# Nanobody substitutions against a DUF1400 domain-containing protein

The target is a DUF1400 domain-containing protein from Thermostichus lividus.

Target sequence: MLSSVLVTIGAIAPGLAAETLNLVFGAQSQQGIQIPVADLRAYAETGTASGNLKLMLSMATPEQQAEFRQLLSLPFPVTAEQLQTLASNNKGEDLLKAVAAATLRPDSEGIAALKTAMMKGLEAEGGLTLLAFLDAYPESTMTIDIMQMQAILEANKPLMEQYLSRQQQPAN

Starting nanobody (both chains are numbered sequentially): QVQLQESGGGLVQAGGSLRLSCAASGNTSSIILMGWYRQAPGKEREFVAGIIAVYTGYADSVKGRFTISRDNAKNTVYLQMNSLKPEDTAVYYCAASVKLFGPLYWGQGTQVTVSS

In silico complex, binder last:
């Protein structure tokens, strides 16, 4: 158990979890695409999409829909040790700042929320997936600016390709 | 594989209008996100407008003047640019993605020049 990390983050309010994923299209967009986390979970579990999730997926082929469904349950390749290292070096801190900015919370509270979600989400059965992250995110709404997130993924292509290659490899 | 081809750039007077088109070819049925970026000389490429399904978004500098639209049957995205200003002068790039969180495909760009 990594209880020393939990003590370090102990100022986080108990009982909060994201209920809504809010996707905005550009940092200046006032309106977002709000997707209940329950709808994401139902889609992951049953393959049935509803609400705004269904509308977004309407542009996707059946194969793309299946890939996204699998991605919802694909654990990020991170350990508790790597998360502590990320918190303690400049390279990791720069990445956290970029991701926090993409959640429209570029301040210390936004960074702390990400650290909390990663540490608590890593304890979930099945590892740190997007759904586990959302369940551990200490606000009722998690906002993601799609365009800033795309920029982060472009800047980190080798890491992203490594993560996604795990989805295609069969477990033995 | 997706290929993007911009068209409709050119020289226009301030206050004028221009319509850019971006035609996608290749595996176009898989495109879920399209958008426009621009790059002025000596500056970073910046977001202009984007569209996913029925949702659109705009940079503050173009909001109210530019309109993005998409014809899914033709796999084409448009950028209607009204009330053009000299600061809109840039190379405009079309971008597309087949994943919400994945690599972007880029066009080669089309020059827009707004004279005073």
């Amino acid at each position: 158990m990594l209880s020393s990390v939990l003590v370090t983050i102990g100022a986080i309010a108990p009982g909060l979890a994201a209920e809504t994923l809010n996707l905005v299209f550009g940092a200046q967009s006032q309106q977002g695409i709000q997707i209940p986390v329950a709808d994401l979970r139902a889609y992951a579990e049953t393959g049935t999409a509803s609400g705004n999730l269904k509308l977004m997926l309407s542009m996707a082929t059946p194969e793309q829909q299946a890939e996204f469904r699998q991605l919802l349950s694909l654990p990020f390749p991170v350990t508790a040790e790597q998360l502590q290292t990320l918190a303690s070096n400049n390279k990791g801190e720069d990445l956290l700042k970029a991701v926090a900015a993409a959640t429209l919370r570029p301040d210390s509270e936004g960074i702390a929320a990400l650290k909390t979600a990663m540490m608590k989400g890593l304890e979930a059965e099945g590892g740190l997936t997007l759904l586990a992250f959302l369940d551990a995110y200490p606000e009722s709404t998690m906002t993601i600016d799609i365009m800033q997130m795309q920029a982060i993924l472009e800047a980190n292509k080798p890491l992203m390709e490594q993560y996604l290659s795990r989805q295609q490899q069969p477990a033995n | 594989q997706v290929q993007l081809q911009e068209s409709g750039g050119g020289l226009v007077q301030a206050g004028g209008s221009l319509r850019l088109s971006c035609a996608a070819s290749g595996n176009t049925s898989s495109i879920i996100l399209m958008g426009w970026y621009r790059q002025a000389p000596g500056k970073e490429r910046e977001f202009v407008a984007g569209i996913i399904a029925v949702y659109t978004g705009y940079a503050d500098s173009v909001k109210g003047r530019f309109t993005i639209s998409r014809d899914n049957a033709k796999n084409t995205v448009y950028l209607q640019m009204n009330s053009l200003k000299p600061e809109d002068t840039a190379v405009y790039y079309c971008a597309a993605s087949v994943k919400l969180f994945g690599p972007l495909y880029w066009g080669q760009g089309t020059q827009v020049t707004v004279s005073s």

Every structure here is predicted, and every binding outcome is computed from those structures rather than measured.

## CDR1 and CDR2

Q: Hypothetically, would G50I with Y58P make the starting nanobody worse or better at binding?

A: Far worse, by prediction. Both CDR2 residues originally just graze the target's F25, and the mutant has no reliable pose. Isoleucine may crowd the site, or proline may distort the backbone, but their effects cannot be separated. The starting design remains the running best.

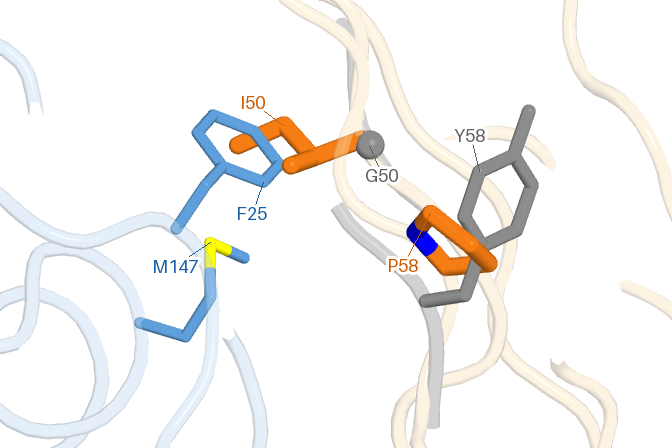
G50I and Y58P are laid onto the earlier pose near target F25 and M147, with old side chains gray, new ones orange and target residues blue. In every panel, a dashed line is a polar contact in that particular model; a bond that most other predictions lack is treated as absent in the text.

Q: What consequence does I32A have for binding?

A: Predicted binding becomes weaker. In CDR1, I32 rests against the target's A60, whereas the alanine mutant cannot be placed with confidence. A methyl group is probably too short to keep that nonpolar contact. I32 stays.

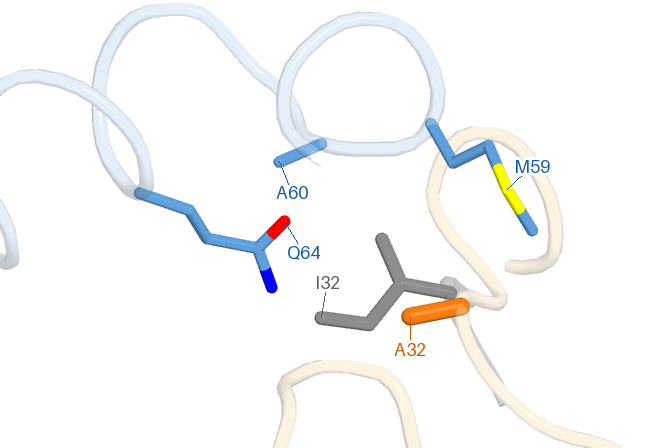
I32A is shown with target M59, A60 and Q64.

Q: What happens to binding in the Y55F mutant?

A: It likely goes up, by a large margin. Y55 in CDR2 lies against the target's I33 and hydrogen-bonds to its N52. Phenylalanine gives up that bond but packs against target I33, N52, L55 and M56, while the binder's L100 loses contact with target I146. Without the hydroxyl, the ring seems to settle more fully into a mostly hydrophobic patch. This mutant becomes the running best.

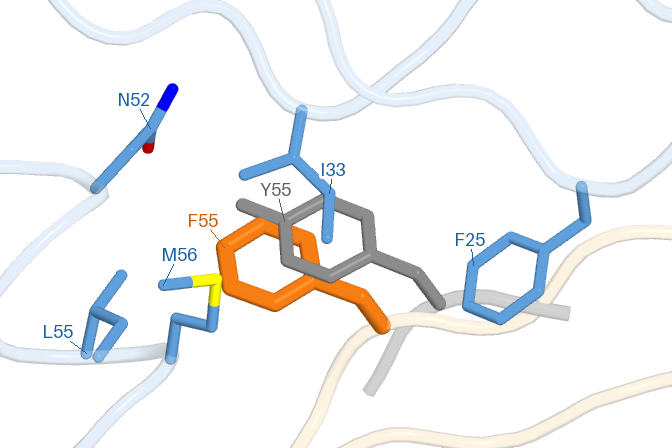
Y55F is shown with target F25, I33, N52, L55 and M56.

## CDR3 and the CDR1 and CDR2 contacts

Q: If G57L and F101W were made together, would you expect a stronger or weaker binder?

A: Much weaker, in the model. Beforehand, G57 in CDR2 brushes the target's F25, and F101 in CDR3 sits against its M149. Afterward, no dependable pose emerges. Both substitutions add bulk and either could crowd the interface, so this mutant alone cannot assign blame. Neither is kept.

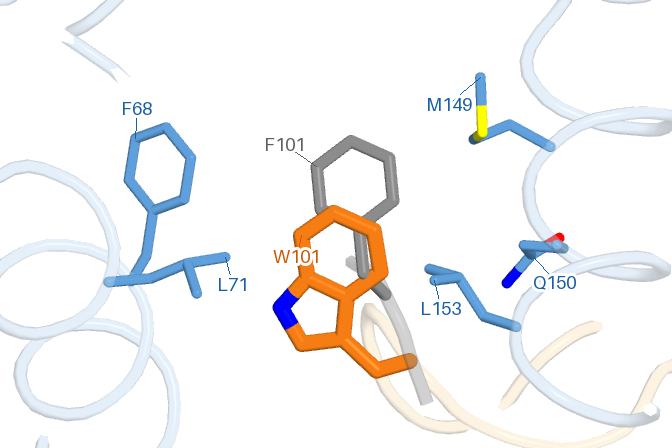
F101W is shown with target F68, L71, M149, Q150 and L153.

Q: Statement: L104M would impair recognition of the target. True?

A: Not true; recognition is predicted to improve. L104 in CDR3 makes a backbone hydrogen bond to the target's E154. Methionine keeps it and also packs against target Q150 and E154. Its longer, flexible side chain plausibly lies along that helix more easily than branched leucine does. L104M joins the running best.

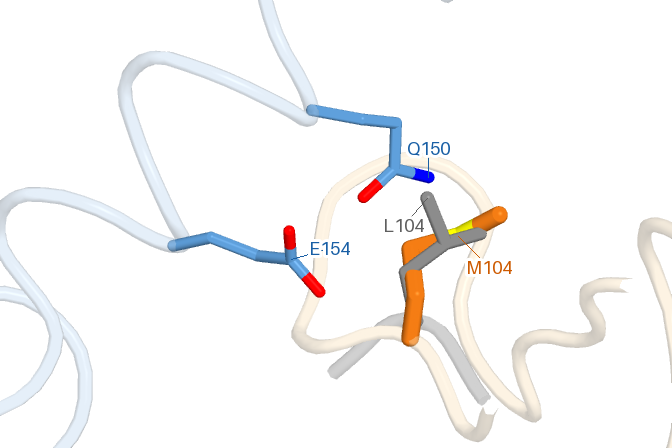
L104M is shown with target Q150 and E154.

Q: Should G50A be avoided?

A: Not necessarily; it is predicted to be neutral. Alanine turns a glancing contact with the target's F25 into real packing. Elsewhere, the binder's L100 regains target I146, while its M104 stops packing against target E154. There appears to be room for a methyl group, with no net benefit. The running best keeps G50.

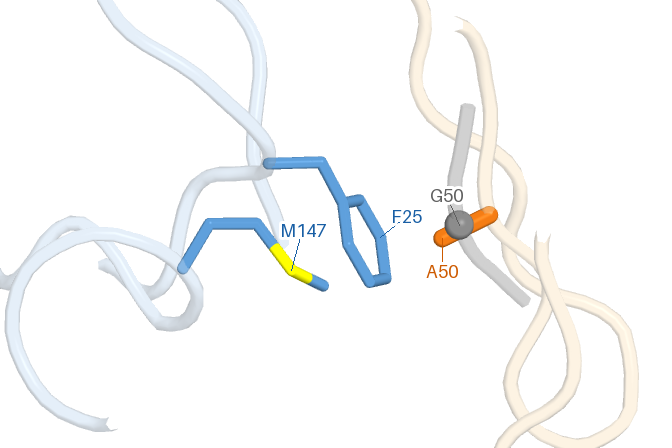
G50A is shown with target F25 and M147.

Q: Hypothetically, would S29M with L100I make binding worse or better?

A: Better, by prediction. S29 in CDR1 only skims the target's T61 and Q64, whereas methionine packs against Q64. In CDR3, I100 retains leucine's contact with target M56 and its backbone hydrogen bond to target Q150. The binder's P103 also gains a contact with target M160. Methionine's reach or a subtle shift of CDR3 could explain the gain, but neither substitution is isolated. Both enter the running best.

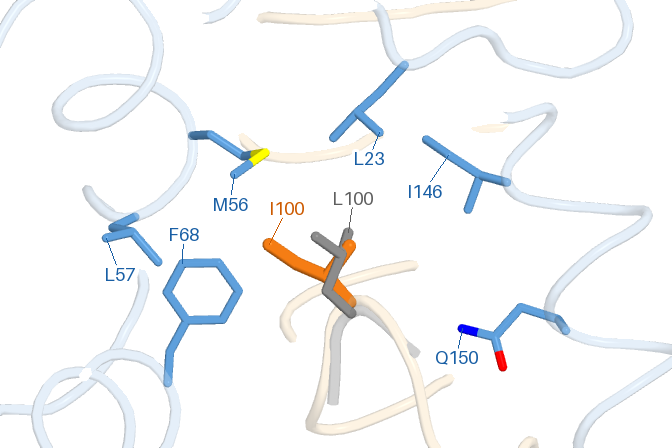
L100I is shown with target L23, M56, L57, F68, I146 and Q150.

## Around the target's F25, M56 and Q64

Q: What consequence does Y58H have for binding?

A: Essentially none; predicted binding is unchanged. In the running best, this CDR2 tyrosine has no lasting contact with the target, and histidine makes none either. That probably explains why a smaller, more polar ring is tolerated. Y58 stays.

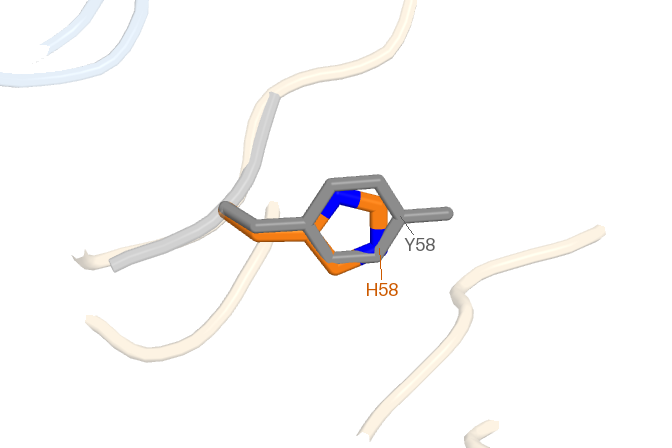
Y58H is shown, with no target residue near enough to draw.

Q: What happens to binding in the I100V mutant?

A: It likely stays put. Valine is one carbon smaller, yet it preserves both the packing against target M56 and the backbone hydrogen bond to target Q150. This CDR3 site seems to accept branched hydrophobic side chains of somewhat different sizes. The running best keeps I100.

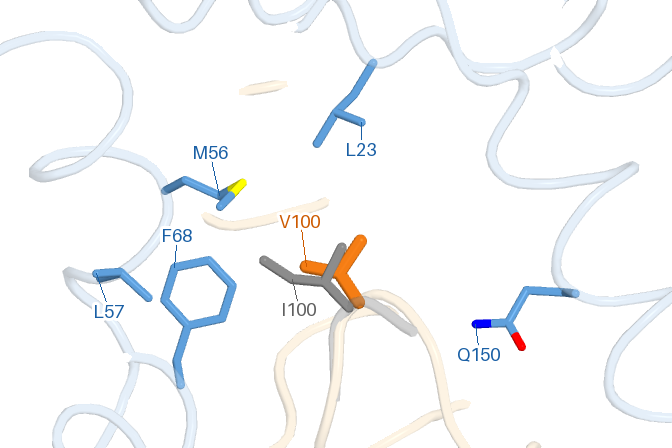
I100V is shown with target L23, M56, L57, F68 and Q150.

Q: If A53S were made, would you call the result a stronger or weaker binder?

A: Neither; its predicted binding is comparable to before. Serine keeps this CDR2 position's contact with target M56 and adds hydrogen bonds to target S58 and the backbone of target L55. These may only repay the cost of taking the hydroxyl out of water. A53 stays.

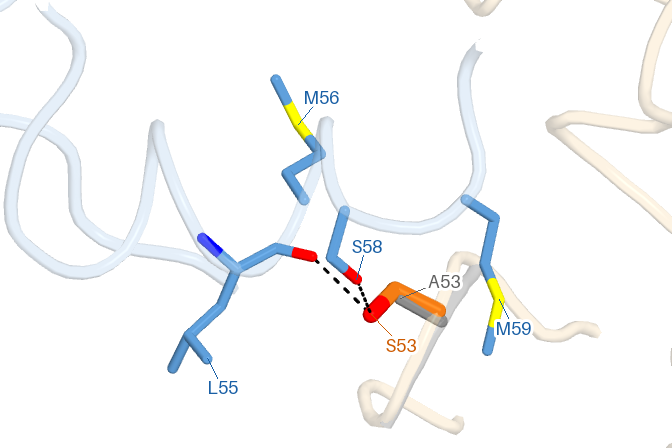
A53S is shown with target L55, M56, S58 and M59.

Q: Statement: I32L would impair recognition of the target. True?

A: Not true; predicted recognition stays steady. Leucine rests against the target's A60 and Q64 just as isoleucine does, and a new salt bridge between binder K99 and target E67 brings no overall gain. Given the alanine result, nonpolar bulk seems to matter more here than the exact branching. I32 is retained.

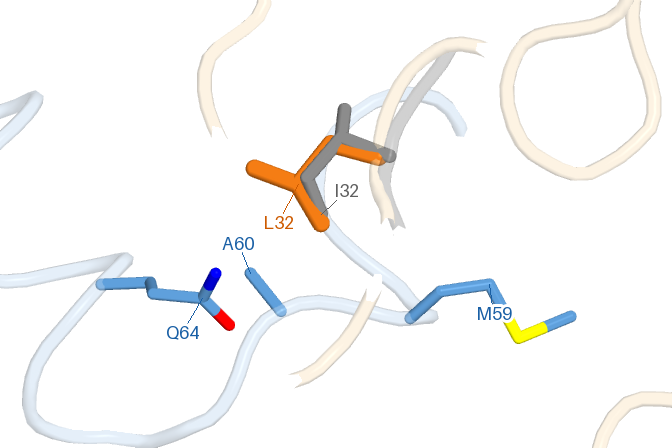
I32L is shown with target M59, A60 and Q64.

Q: Should G57L on its own be avoided?

A: Yes, predicted binding drops sharply. Leucine packs against the target's F25, which glycine only brushes, and the binder's V54 picks up target L55. However, CDR1 pays for it: binder S30 loses its hydrogen bond to the backbone of target M59, and binder L33 loses target M147 and Q150. The added bulk may tilt the nanobody out of position. G57L could therefore account for the earlier loss with F101W, leaving tryptophan's own effect unknown. G57 stays.

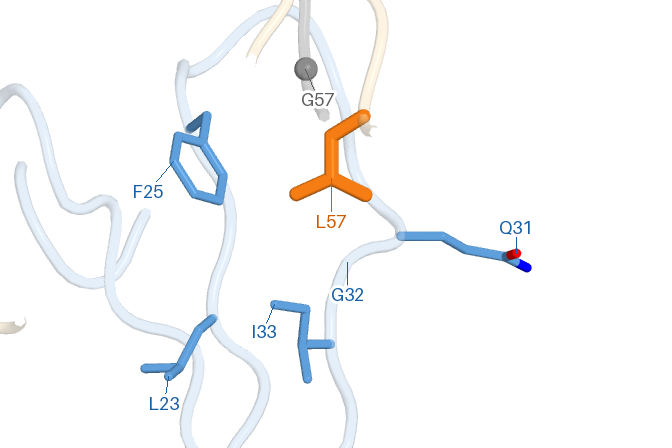
G57L is shown with target L23, F25, Q31, G32 and I33.

## The nonpolar contacts across the loops

Q: Hypothetically, would L33N with F55M make binding worse or better?

A: Far worse, by prediction. In the running best, binder L33 lies against target M147 and Q150, and binder F55 covers target I33, N52, L55 and M56. The mutant has no trustworthy pose. Asparagine puts a polar group beside a methionine, while F55M removes a broad, flat ring, and either could be responsible. Neither is carried forward.

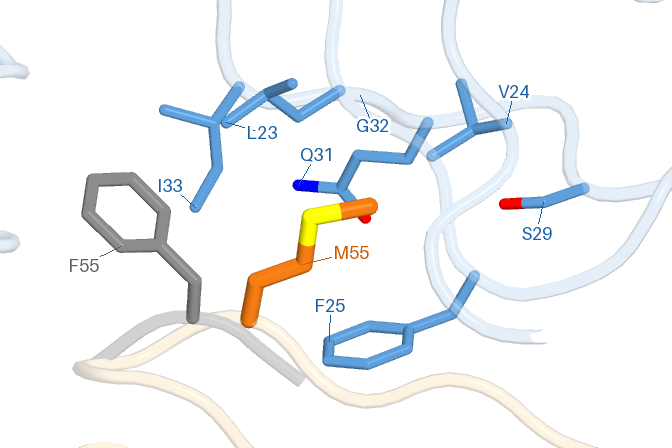
F55M is shown with target L23, V24, F25, S29, Q31, G32 and I33.

Q: What consequence does L33F with I100T have for binding?

A: Predicted binding becomes much weaker. Binder L33 ordinarily meets target M147 and Q150, while binder I100 meets target M56 and bonds through its backbone to Q150. The mutant cannot be docked with confidence. Phenylalanine may be too large, or threonine too polar where similarly shaped valine is tolerated, but the two effects are not separated. The running best is unchanged.

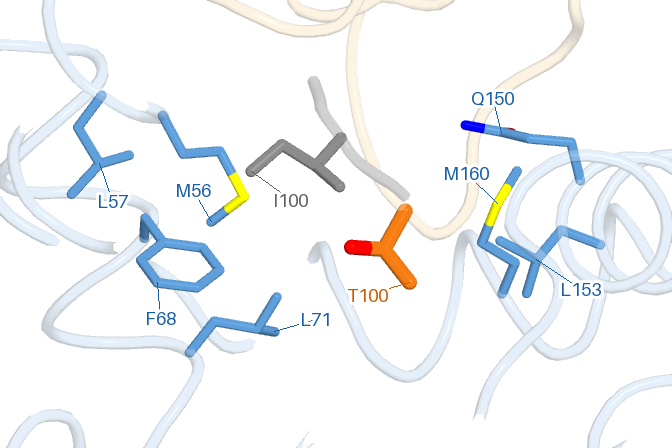
I100T is laid onto the earlier pose with target M56, L57, F68, L71, Q150, L153 and M160.

Q: What happens to binding in the I32N mutant?

A: It likely goes down, and steeply. Isoleucine's packing against target A60 and Q64 gives way to faint contact with target M56 and M59. CDR3 shifts too: binder I100 loses target M56 and its hydrogen bond to Q150, and binder F101 trades target M149 for L71 and L153. Binder L33 gains target I146, which does not make up the loss. Together with the alanine and leucine results, this suggests that position 32 needs both size and hydrophobicity. I32 stays.

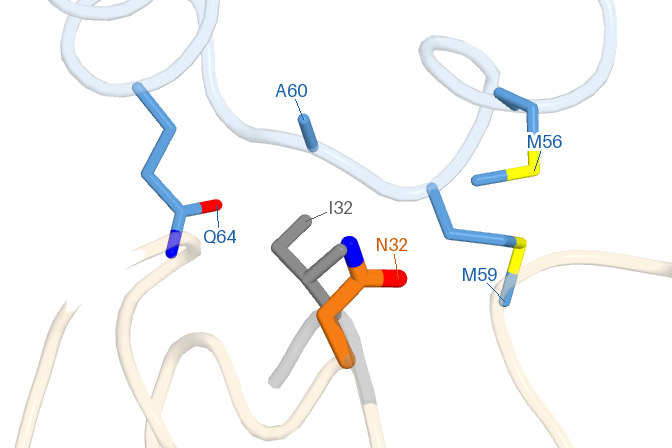
I32N is shown with target M56, M59, A60 and Q64.

Q: If V98E were made, would you call the result a stronger or weaker binder?

A: Neither; the prediction is comparable to before. This CDR3 residue hydrogen-bonds to the target's Q64 through its backbone, which may be why a charged side chain is tolerated. Binder P103 loses contact with target M160 at no evident cost. V98 stays.

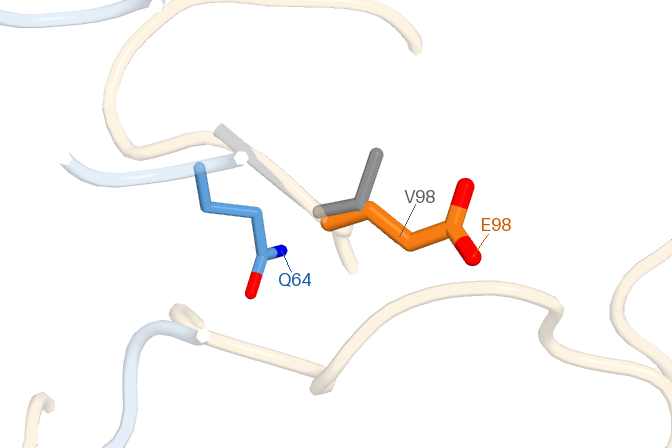
V98E is shown with target Q64.

## The whole interface

The best design overall carries S29M, Y55F, L100I and L104M. It has a confidently modelled interface and is predicted to bind far better than the starting nanobody.

Final sequence: QVQLQESGGGLVQAGGSLRLSCAASGNTMSIILMGWYRQAPGKEREFVAGIIAVFTGYADSVKGRFTISRDNAKNTVYLQMNSLKPEDTAVYYCAASVKIFGPMYWGQGTQVTVSS

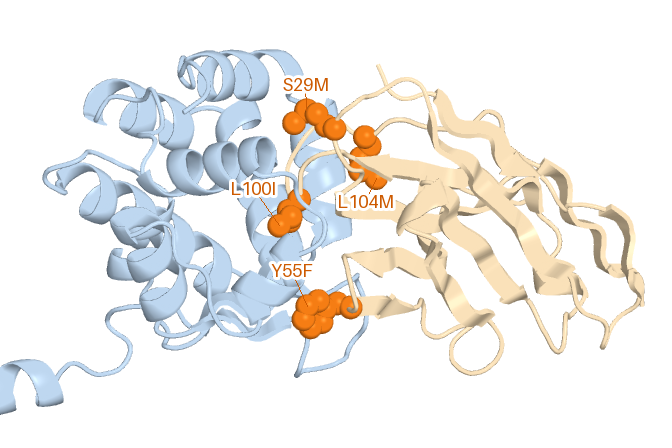
The final complex is shown with the target pale blue, the binder pale orange and the side chains that differ from the start as orange spheres.

The predictions favor nonpolar side chains that fit closely against this target. The clearest preferences are phenylalanine at binder position 55, against target I33, N52, L55 and M56, and isoleucine or leucine at binder position 32, against target A60 and Q64. In CDR3, they favor methionine at 104 beside target Q150 and accept isoleucine or valine at 100 against target M56. Binder M29, beside target Q64, is supported only in combination with L100I.

Binder L33 packs against target M147 and Q150, and binder F101 against target I144 and M149. Both are sensible to keep, although neither is changed on its own. Binder positions 50, 53, 58 and 98 tolerate alanine, serine, histidine and glutamate, respectively, without predicted gain.

The predictions disfavor a small or polar residue at binder position 32, leucine in place of binder G57, and the pairs G50I with Y58P, L33N with F55M, and L33F with I100T. They favor added contacts that leave the other loops seated, and extra hydrogen bonds alone need not help.